Interviewer: This site on the fucose-specific lectin from Suillus mixes aromatic rings with acidic and basic side chains, so a binder has to cover greasy surface without stranding charges away from water.

The target sequence is: MSDLLPTNFVGTAGAAVQTTDGNCRVYFQNKEYQIYQMMLTDPTSTTYTLQNLMTSPLPTARINTPIAAVSWSELQEIRVYYITADSKVQEMYFSKSGGMHKGHVLGTAVENSAFLYAQVAVKPRLVVRVGFQSSADPKTITEAVWDAGWKTRVL

The starting minibinder, 63 residues long, is: NLEEEIERLEIMLGSAKMRYHDFLSLVREENGGESLEFTPAQAVRGRAIRALIASLKAQLAAL

Predicted structure:
């Protein structure tokens, strides 16, 4: 096991998604502050494969960004959310045939916020919800919702 | 069975629509605003996603 995580005093975030049989993807910020995927394709193995996701034209992550992830269709679709160096809530999307791409910008987070969650339902239709602490309304949760289009609401 | 096939196709369609919407947002951002002028590579990508959406709609309509 290598030296992966930042050693500064602020806790770092991780997020994971999996298939029903335990194949998984784990997302984290490494010691050089790049967003990595840690992959397990054999659920009986303890050997992970690592990939730097920042090699595509994705915006620079904020140091010590929160990370949230959701998936559906047995990892054929993945969405990963992080906060950029300029405080944007950034989506990364993955599809099995197309790889990882820059997605939608969901809003602006308050500086240094660690608050970020994501949730998905696929029944009766695809709905994705991403909650964050917005700079505009920092006293409560702002939720970006995909339901046949992105819309934002203050809770 | 038929209900399971409808459900599978609906999930695939929703996923493709989400990908297309995100693709358009990226193109507008790269153009600095509301413009949807595509590079040749973007045009190929956009047409592929739209073709998938059309195919999934046709498959659902055939059930």
């Amino acid at each position: 096991m290598s030296d992966l995580l930042p050693t500064n005093f602020v806790g770092t975030a991780g997020a994971a998604v999996q298939t029903t049989d335990g194949n998984c993807r784990v997302y984290f910020q490494n010691k050089e502050y790049q967003i990595y995927q840690m992959m397990l394709t054999d659920p009986t193995s303890t050997t992970y494969t690592l990939q730097n996701l920042m090699t595509s034209p994705l915006p620079t992550a904020r140091i010590n960004t929160p990370i949230a992830a959701v998936s559906w269709s047995e990892l054929q679709e993945i969405r990963v959310y992080y906060i950029t160096a300029d405080s944007k809530v950034q989506e990364m999307y993955f599809s099995k045939s197309g790889g990882m791409h820059k997605g939608h910008v969901l809003g602006t987070a308050v500086e240094n916020s660690a608050f970020l969650y994501a949730q998905v339902a696929v029944k009766p239709r695809l709905v994705v919800r991403v909650g964050f602490q917005s700079s505009a309304d920092p006293k409560t949760i702002t939720e970006a919702v995909w339901d046949a289009g992105w819309k934002t609401r203050v809770l | 069975n038929l209900e399971e096939e409808i459900e599978r196709l609906e999930i695939m369609l929703g996923s493709a629509k989400m990908r297309y919407h995100d693709f358009l947002s990226l193109v507008r951002e790269e153009n600095g605003g509301e413009s949807l002028e595509f590079t040749p590579a973007q045009a190929v990508r956009g047409r592929a996603i739209r073709a998938l959406i059309a195919s999934l709609k046709a498959q659902l309509a055939a059930l």

Designer: Every structure and binding effect discussed here is inferred by computation, and none is measured.

Interviewer: Binder Ser25, in helix 1, hydrogen-bonds to target His104. Does Ser25Asn weaken binding?

Designer: Yes, it is predicted to. The variant has no reliable placement on the target, so contacts cannot explain the loss. Serine stays.

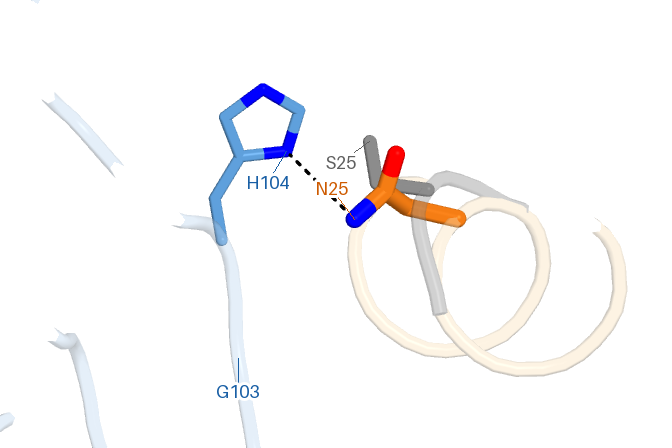
Ser25Asn beside target Gly103 and His104, with the old side chain gray, the new one orange and target residues blue. In every panel, a dashed line is a polar contact in that particular model; a bond that most other predictions lack is treated as absent in the text.

Interviewer: Binder Leu52, in helix 2, has no consistent target contact. Rate Leu52Glu: helps, hurts or neutral?

Designer: It helps in the prediction and is carried forward. Glu52 only grazes target Ser97, while binder Arg45 gains a hydrogen bond to target His101 and binder Glu7 stops packing against target Lys123. The benefit may be indirect.

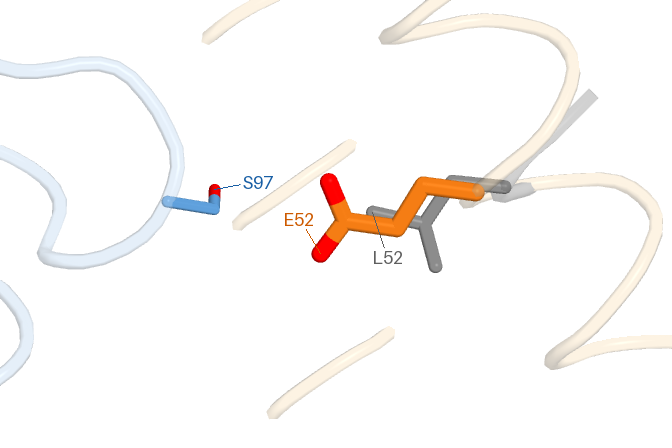
Leu52Glu beside target Ser97.

Interviewer: Binder His21, in helix 1, rests against target Trp146. Does His21Val bind more tightly or more loosely than the running best?

Designer: Neither; predicted binding is similar, so histidine stays. Valine also meets Trp146, suggesting that this contact needs no ring, and binder Glu7 regains its packing against target Lys123.

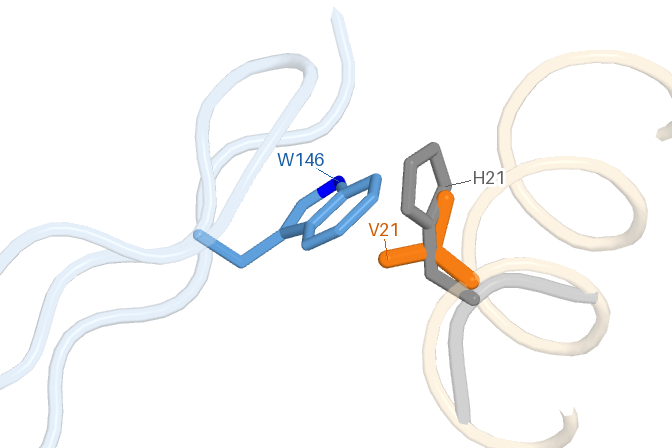
His21Val beside target Trp146.

Interviewer: Binder Met18, in helix 1, nestles among target Trp72, Arg79, Leu126, Val128, Trp146 and Trp150. Evaluate Met18Tyr: better, worse or equivalent?

Designer: Equivalent, as modelled, so methionine stays. Tyrosine keeps those contacts and hydrogen-bonds to target Tyr81 and Glu91. The new bonds may only repay the cost of stripping water from the polar groups.

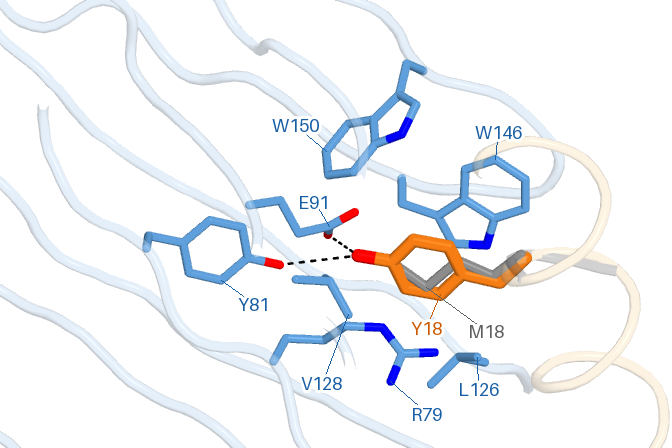
Met18Tyr among target Arg79, Tyr81, Glu91, Leu126, Val128, Trp146 and Trp150.

Interviewer: Binder Gly14, in helix 1, scarcely reaches target Leu126. Compare Gly14Asp with the running best: which binds more tightly?

Designer: The variant is predicted to, and becomes the running best. Aspartate lies against Leu126 and hydrogen-bonds to its backbone, probably anchoring that target loop as glycine cannot.

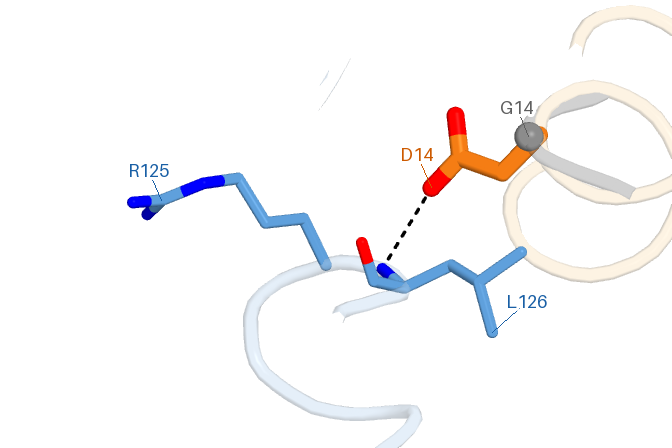
Gly14Asp beside target Arg125 and Leu126.

Interviewer: Binder Asp22, in helix 1, touches target Tyr93 and hydrogen-bonds to Trp150, but sits near the like charge of target Glu91. Does Asp22Val weaken binding?

Designer: Yes, in the prediction, so aspartate stays. Valine contacts target Tyr93, Gly103 and His104, without the Trp150 bond. Binder Ser25 and Arg45 lose hydrogen bonds to target His104 and Tyr93 respectively, and binder Ser15 loses packing against target Trp72. A wholly nonpolar side chain may unsettle this polar neighbourhood.

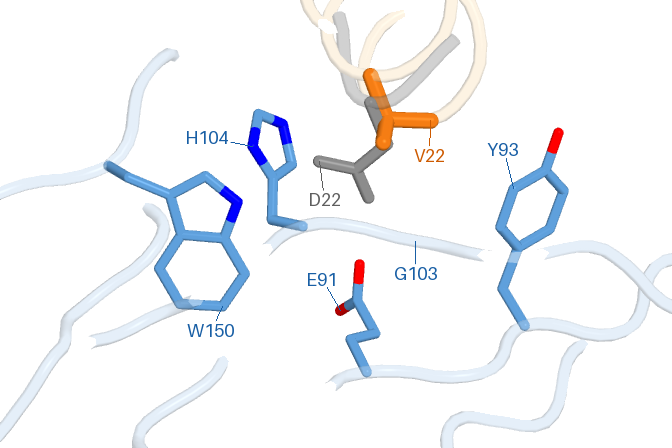
Asp22Val among target Glu91, Tyr93, Gly103, His104 and Trp150.

Interviewer: Binder Ile11, in helix 1, leans on target Val122. Does Ile11Trp help, hurt or make no difference?

Designer: It hurts predicted binding badly and is dropped. No dependable bound arrangement emerges; the indole is plausibly too bulky for the space beside that loop.

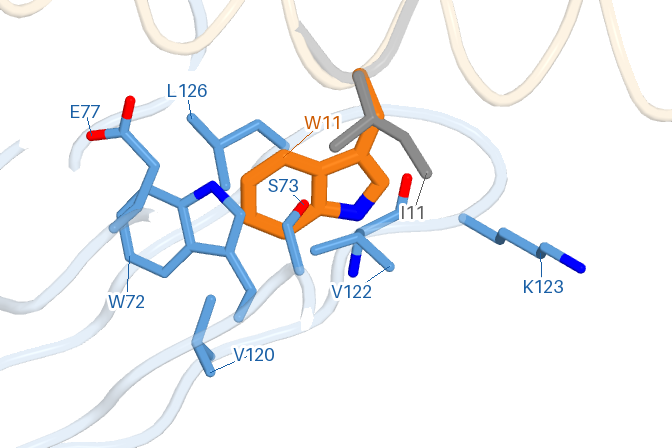
Ile11Trp laid onto the earlier design's pose, near target Trp72, Val122, Lys123 and Leu126.

Interviewer: Back to binder Asp22, with its bond to target Trp150 and contact with Tyr93. Is Asp22Thr tighter or looser than the running best?

Designer: Neither, as computed, and aspartate remains. Threonine touches the same residues as valine and also lacks the Trp150 bond, so that bond looks dispensable. Some contacts elsewhere go, but binder Ser25 keeps its bond to target His104. Threonine's hydroxyl may suit these surroundings better than valine's methyl.

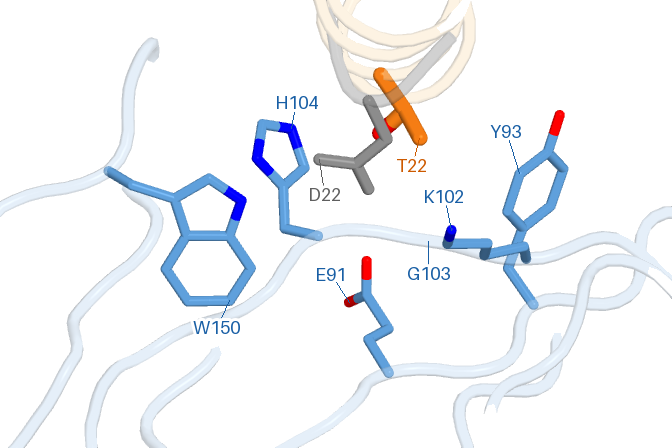
Asp22Thr among target Glu91, Tyr93, Lys102, Gly103, His104 and Trp150.

Interviewer: Binder Lys17, in helix 1, just brushes target Trp146. Is Lys17Arg a better, worse or equivalent binder?

Designer: Equivalent in the prediction, so lysine stays. Arginine offers the same charge and the same marginal contact.

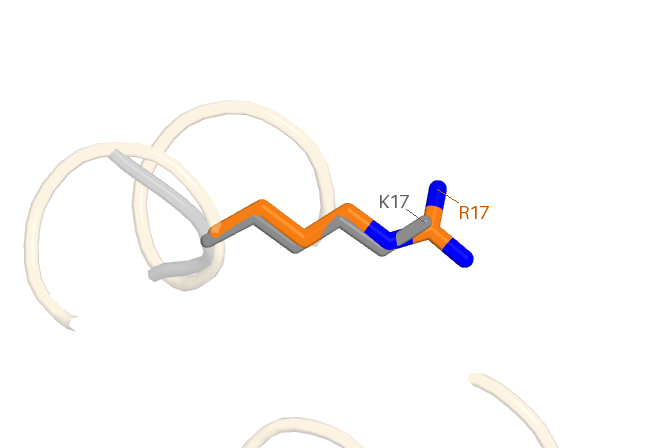
Lys17Arg, with no target residue close enough to draw.

Interviewer: Binder Leu26, in helix 1, lies against target Lys102. Which binds more tightly, Leu26Val or the running best?

Designer: Leu26Val, by a large predicted margin, and it is kept. Valine contacts target Gly103 as well as Lys102, whose salt bridge passes from binder Glu29 to Glu30. The shorter side chain may let the helix settle more snugly against this strand.

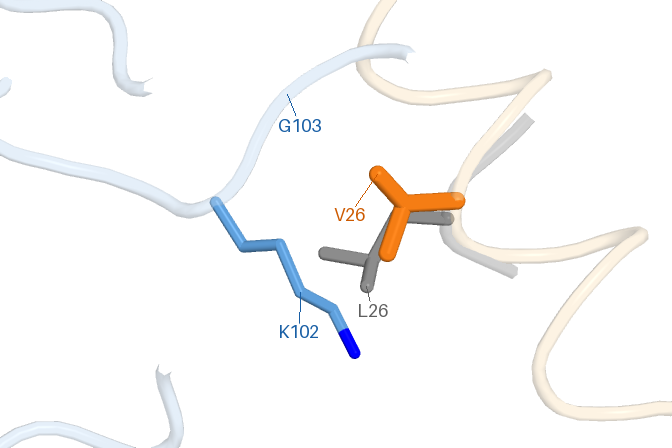
Leu26Val beside target Lys102 and Gly103.

Interviewer: Binder Ser15, in helix 1, touches target Trp72 and Glu77, hydrogen-bonding to the tryptophan. Does Ser15Lys weaken binding?

Designer: Yes, severely, according to the prediction, so serine stays. The variant cannot be placed with confidence. Lysine might seem a partner for Glu77, but there is probably too little room.

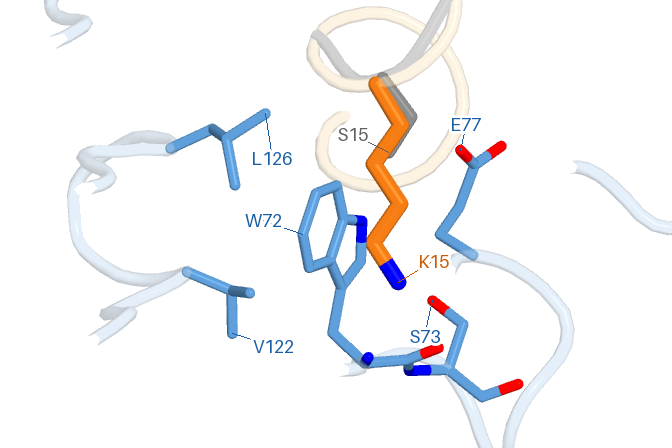
Ser15Lys laid onto the earlier design's pose, near target Trp72, Ser73, Glu77, Val122 and Leu126.

Interviewer: Binder Met12, in helix 1, makes no lasting target contact. How does Met12Gln rate?

Designer: Neutral, as modelled, and it is not kept. Glutamine finds no partner on the target either.

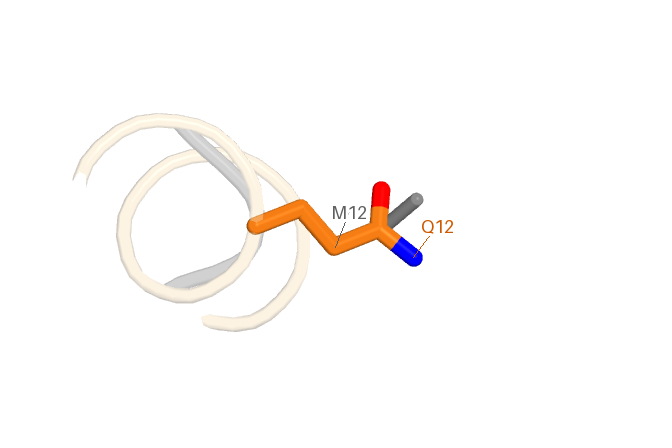
Met12Gln, with no target residue near enough to show.

Interviewer: Binder Arg47, in helix 2, also lacks a regular target partner. Does Arg47Glu bind more tightly or more loosely?

Designer: It is expected to bind about as well, so arginine stays. Binder Arg19 loses packing against target Glu77, but the reversed charge remains off the interface, probably why it matters little.

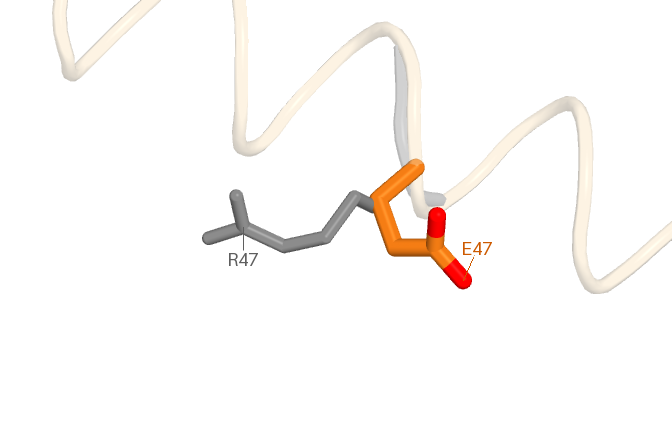
Arg47Glu, with no target residue in drawing range.

Interviewer: Binder Met18 still fills the target's tryptophan-lined pocket. Evaluate Met18Tyr now that the binder carries Asp14 and Val26.

Designer: Equivalent again in the prediction, and not kept. The hydrogen bonds to target Tyr81 and Glu91 reappear, while binder Ser15 loses packing against target Trp72. Extra bonds need not bring a net gain.

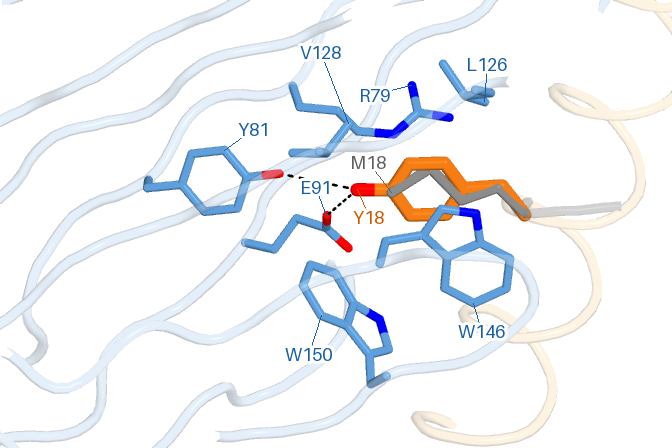
Met18Tyr among target Arg79, Tyr81, Glu91, Leu126, Val128, Trp146 and Trp150.

Interviewer: Binder Glu30, in helix 1, forms a salt bridge with target Lys102. Compare Glu30Ser with the running best: which binds more tightly?

Designer: Neither; they are predicted to be alike, and glutamate stays. Serine gives up the bridge, which suggests that it contributes little, perhaps because water competes for both charges.

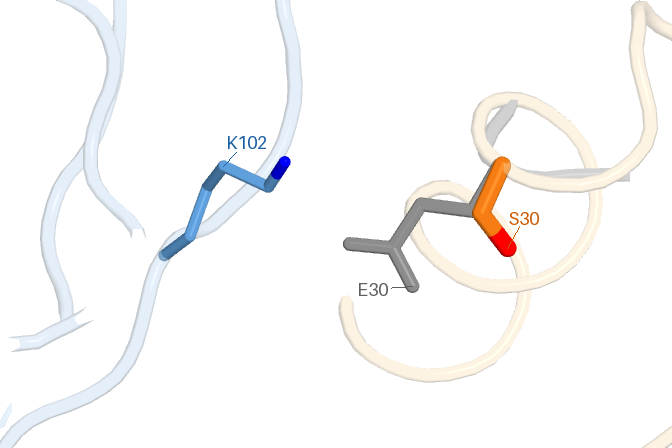
Glu30Ser beside target Lys102.

Interviewer: Binder Phe38, in the loop, has no persistent target contact. Does Phe38Met weaken binding?

Designer: No, computed binding looks unaffected, probably because methionine also stays clear of the target. Phenylalanine remains.

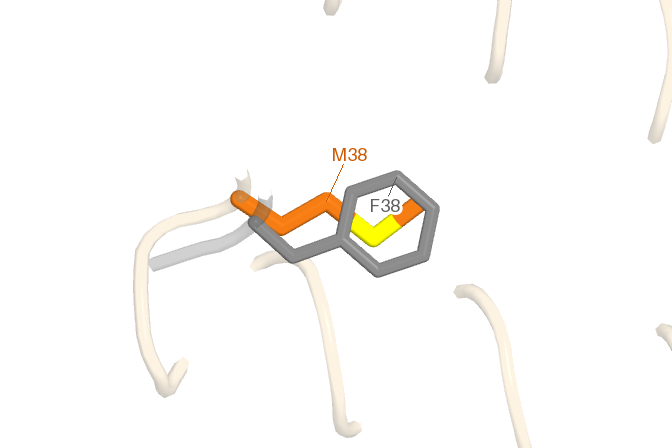
Phe38Met, with no target residue close enough to show.

Interviewer: Return to binder Met18, in its pocket among the target's tryptophans. Rate Met18Phe: helps, hurts or neutral?

Designer: Neutral in the prediction, so methionine stays. Phenylalanine meets the same residues, though binder Ser15 loses packing against target Trp72. The pocket seems to accept several large, mostly hydrophobic side chains.

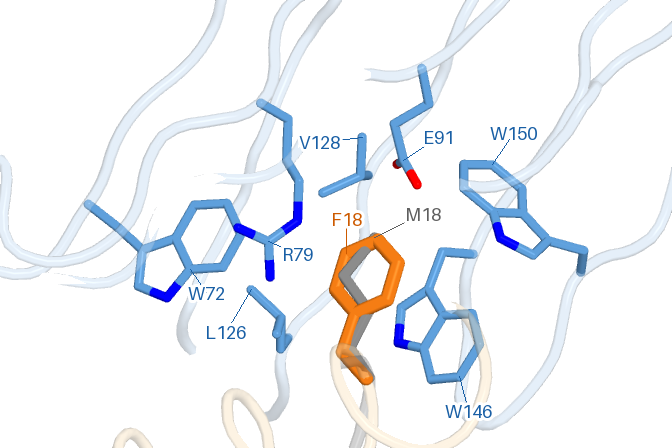
Met18Phe among target Trp72, Arg79, Glu91, Leu126, Val128, Trp146 and Trp150.

Interviewer: Binder Phe23, in helix 1, only skims target Tyr93. Does Phe23Asn bind more tightly or more loosely than the running best?

Designer: Far more loosely, as modelled, and it is dropped. Asparagine holds no target contact, and its neighbours rearrange: for instance, binder Asp22 leaves target Tyr93 and bonds to His104, while binder Arg19 loses packing against target Glu77. Phenylalanine may support the binder's own fold and so position the helix.

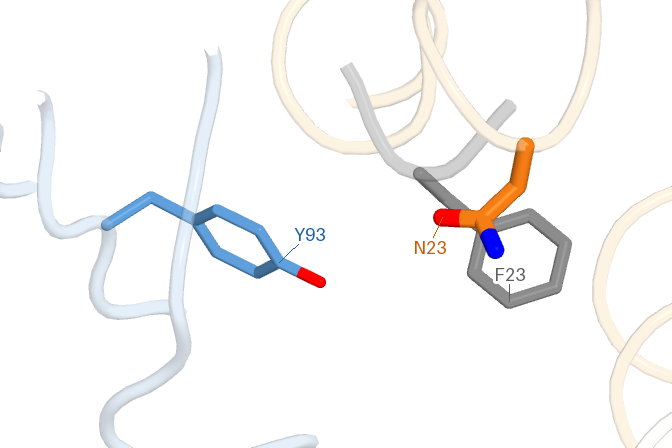
Phe23Asn beside target Tyr93.

Interviewer: Which design is best overall?

Designer: The one carrying Gly14Asp, Leu26Val and Leu52Glu. It is predicted to bind far better than the start, with a confidently modelled interface.

Its sequence is: NLEEEIERLEIMLDSAKMRYHDFLSVVREENGGESLEFTPAQAVRGRAIRAEIASLKAQLAAL

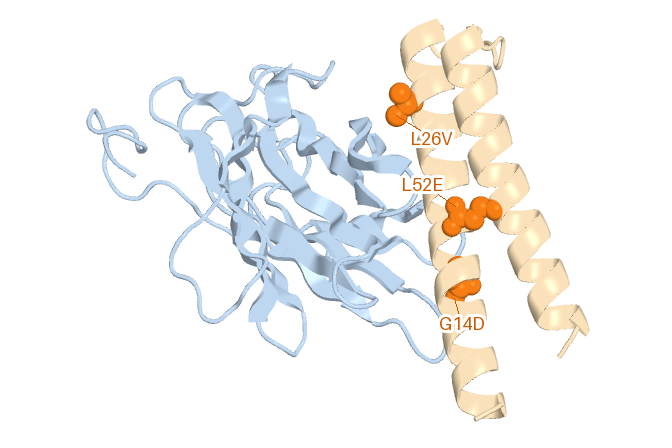
The final complex, with the target pale blue, the binder pale orange and side chains that differ from the start as orange spheres.

Interviewer: What does this target want from a binder?

Designer: The predictions favor an interface carried by helix 1, with methionine, phenylalanine or tyrosine at binder position 18 filling the pocket lined by target Trp72, Trp146 and Trp150. Around it they favor compact side chains: isoleucine at 11 against target Val122, aspartate at 14 for the backbone of target Leu126, serines at 15 and 25 for target Trp72 and His104, and valine at 26 against target Lys102 and Gly103. Position 22 takes aspartate or threonine, and 21 histidine or valine. Binder Arg19 pairs with target Glu77, though no variant tests it.

Beyond the main contacts, they favor phenylalanine at 23 and glutamate at 52, and tolerate the changes at 12, 17, 30, 38 and 47. They argue against extra bulk at 11, 15 and 25, valine at 22, and treating a residue as expendable merely because it hardly meets the target.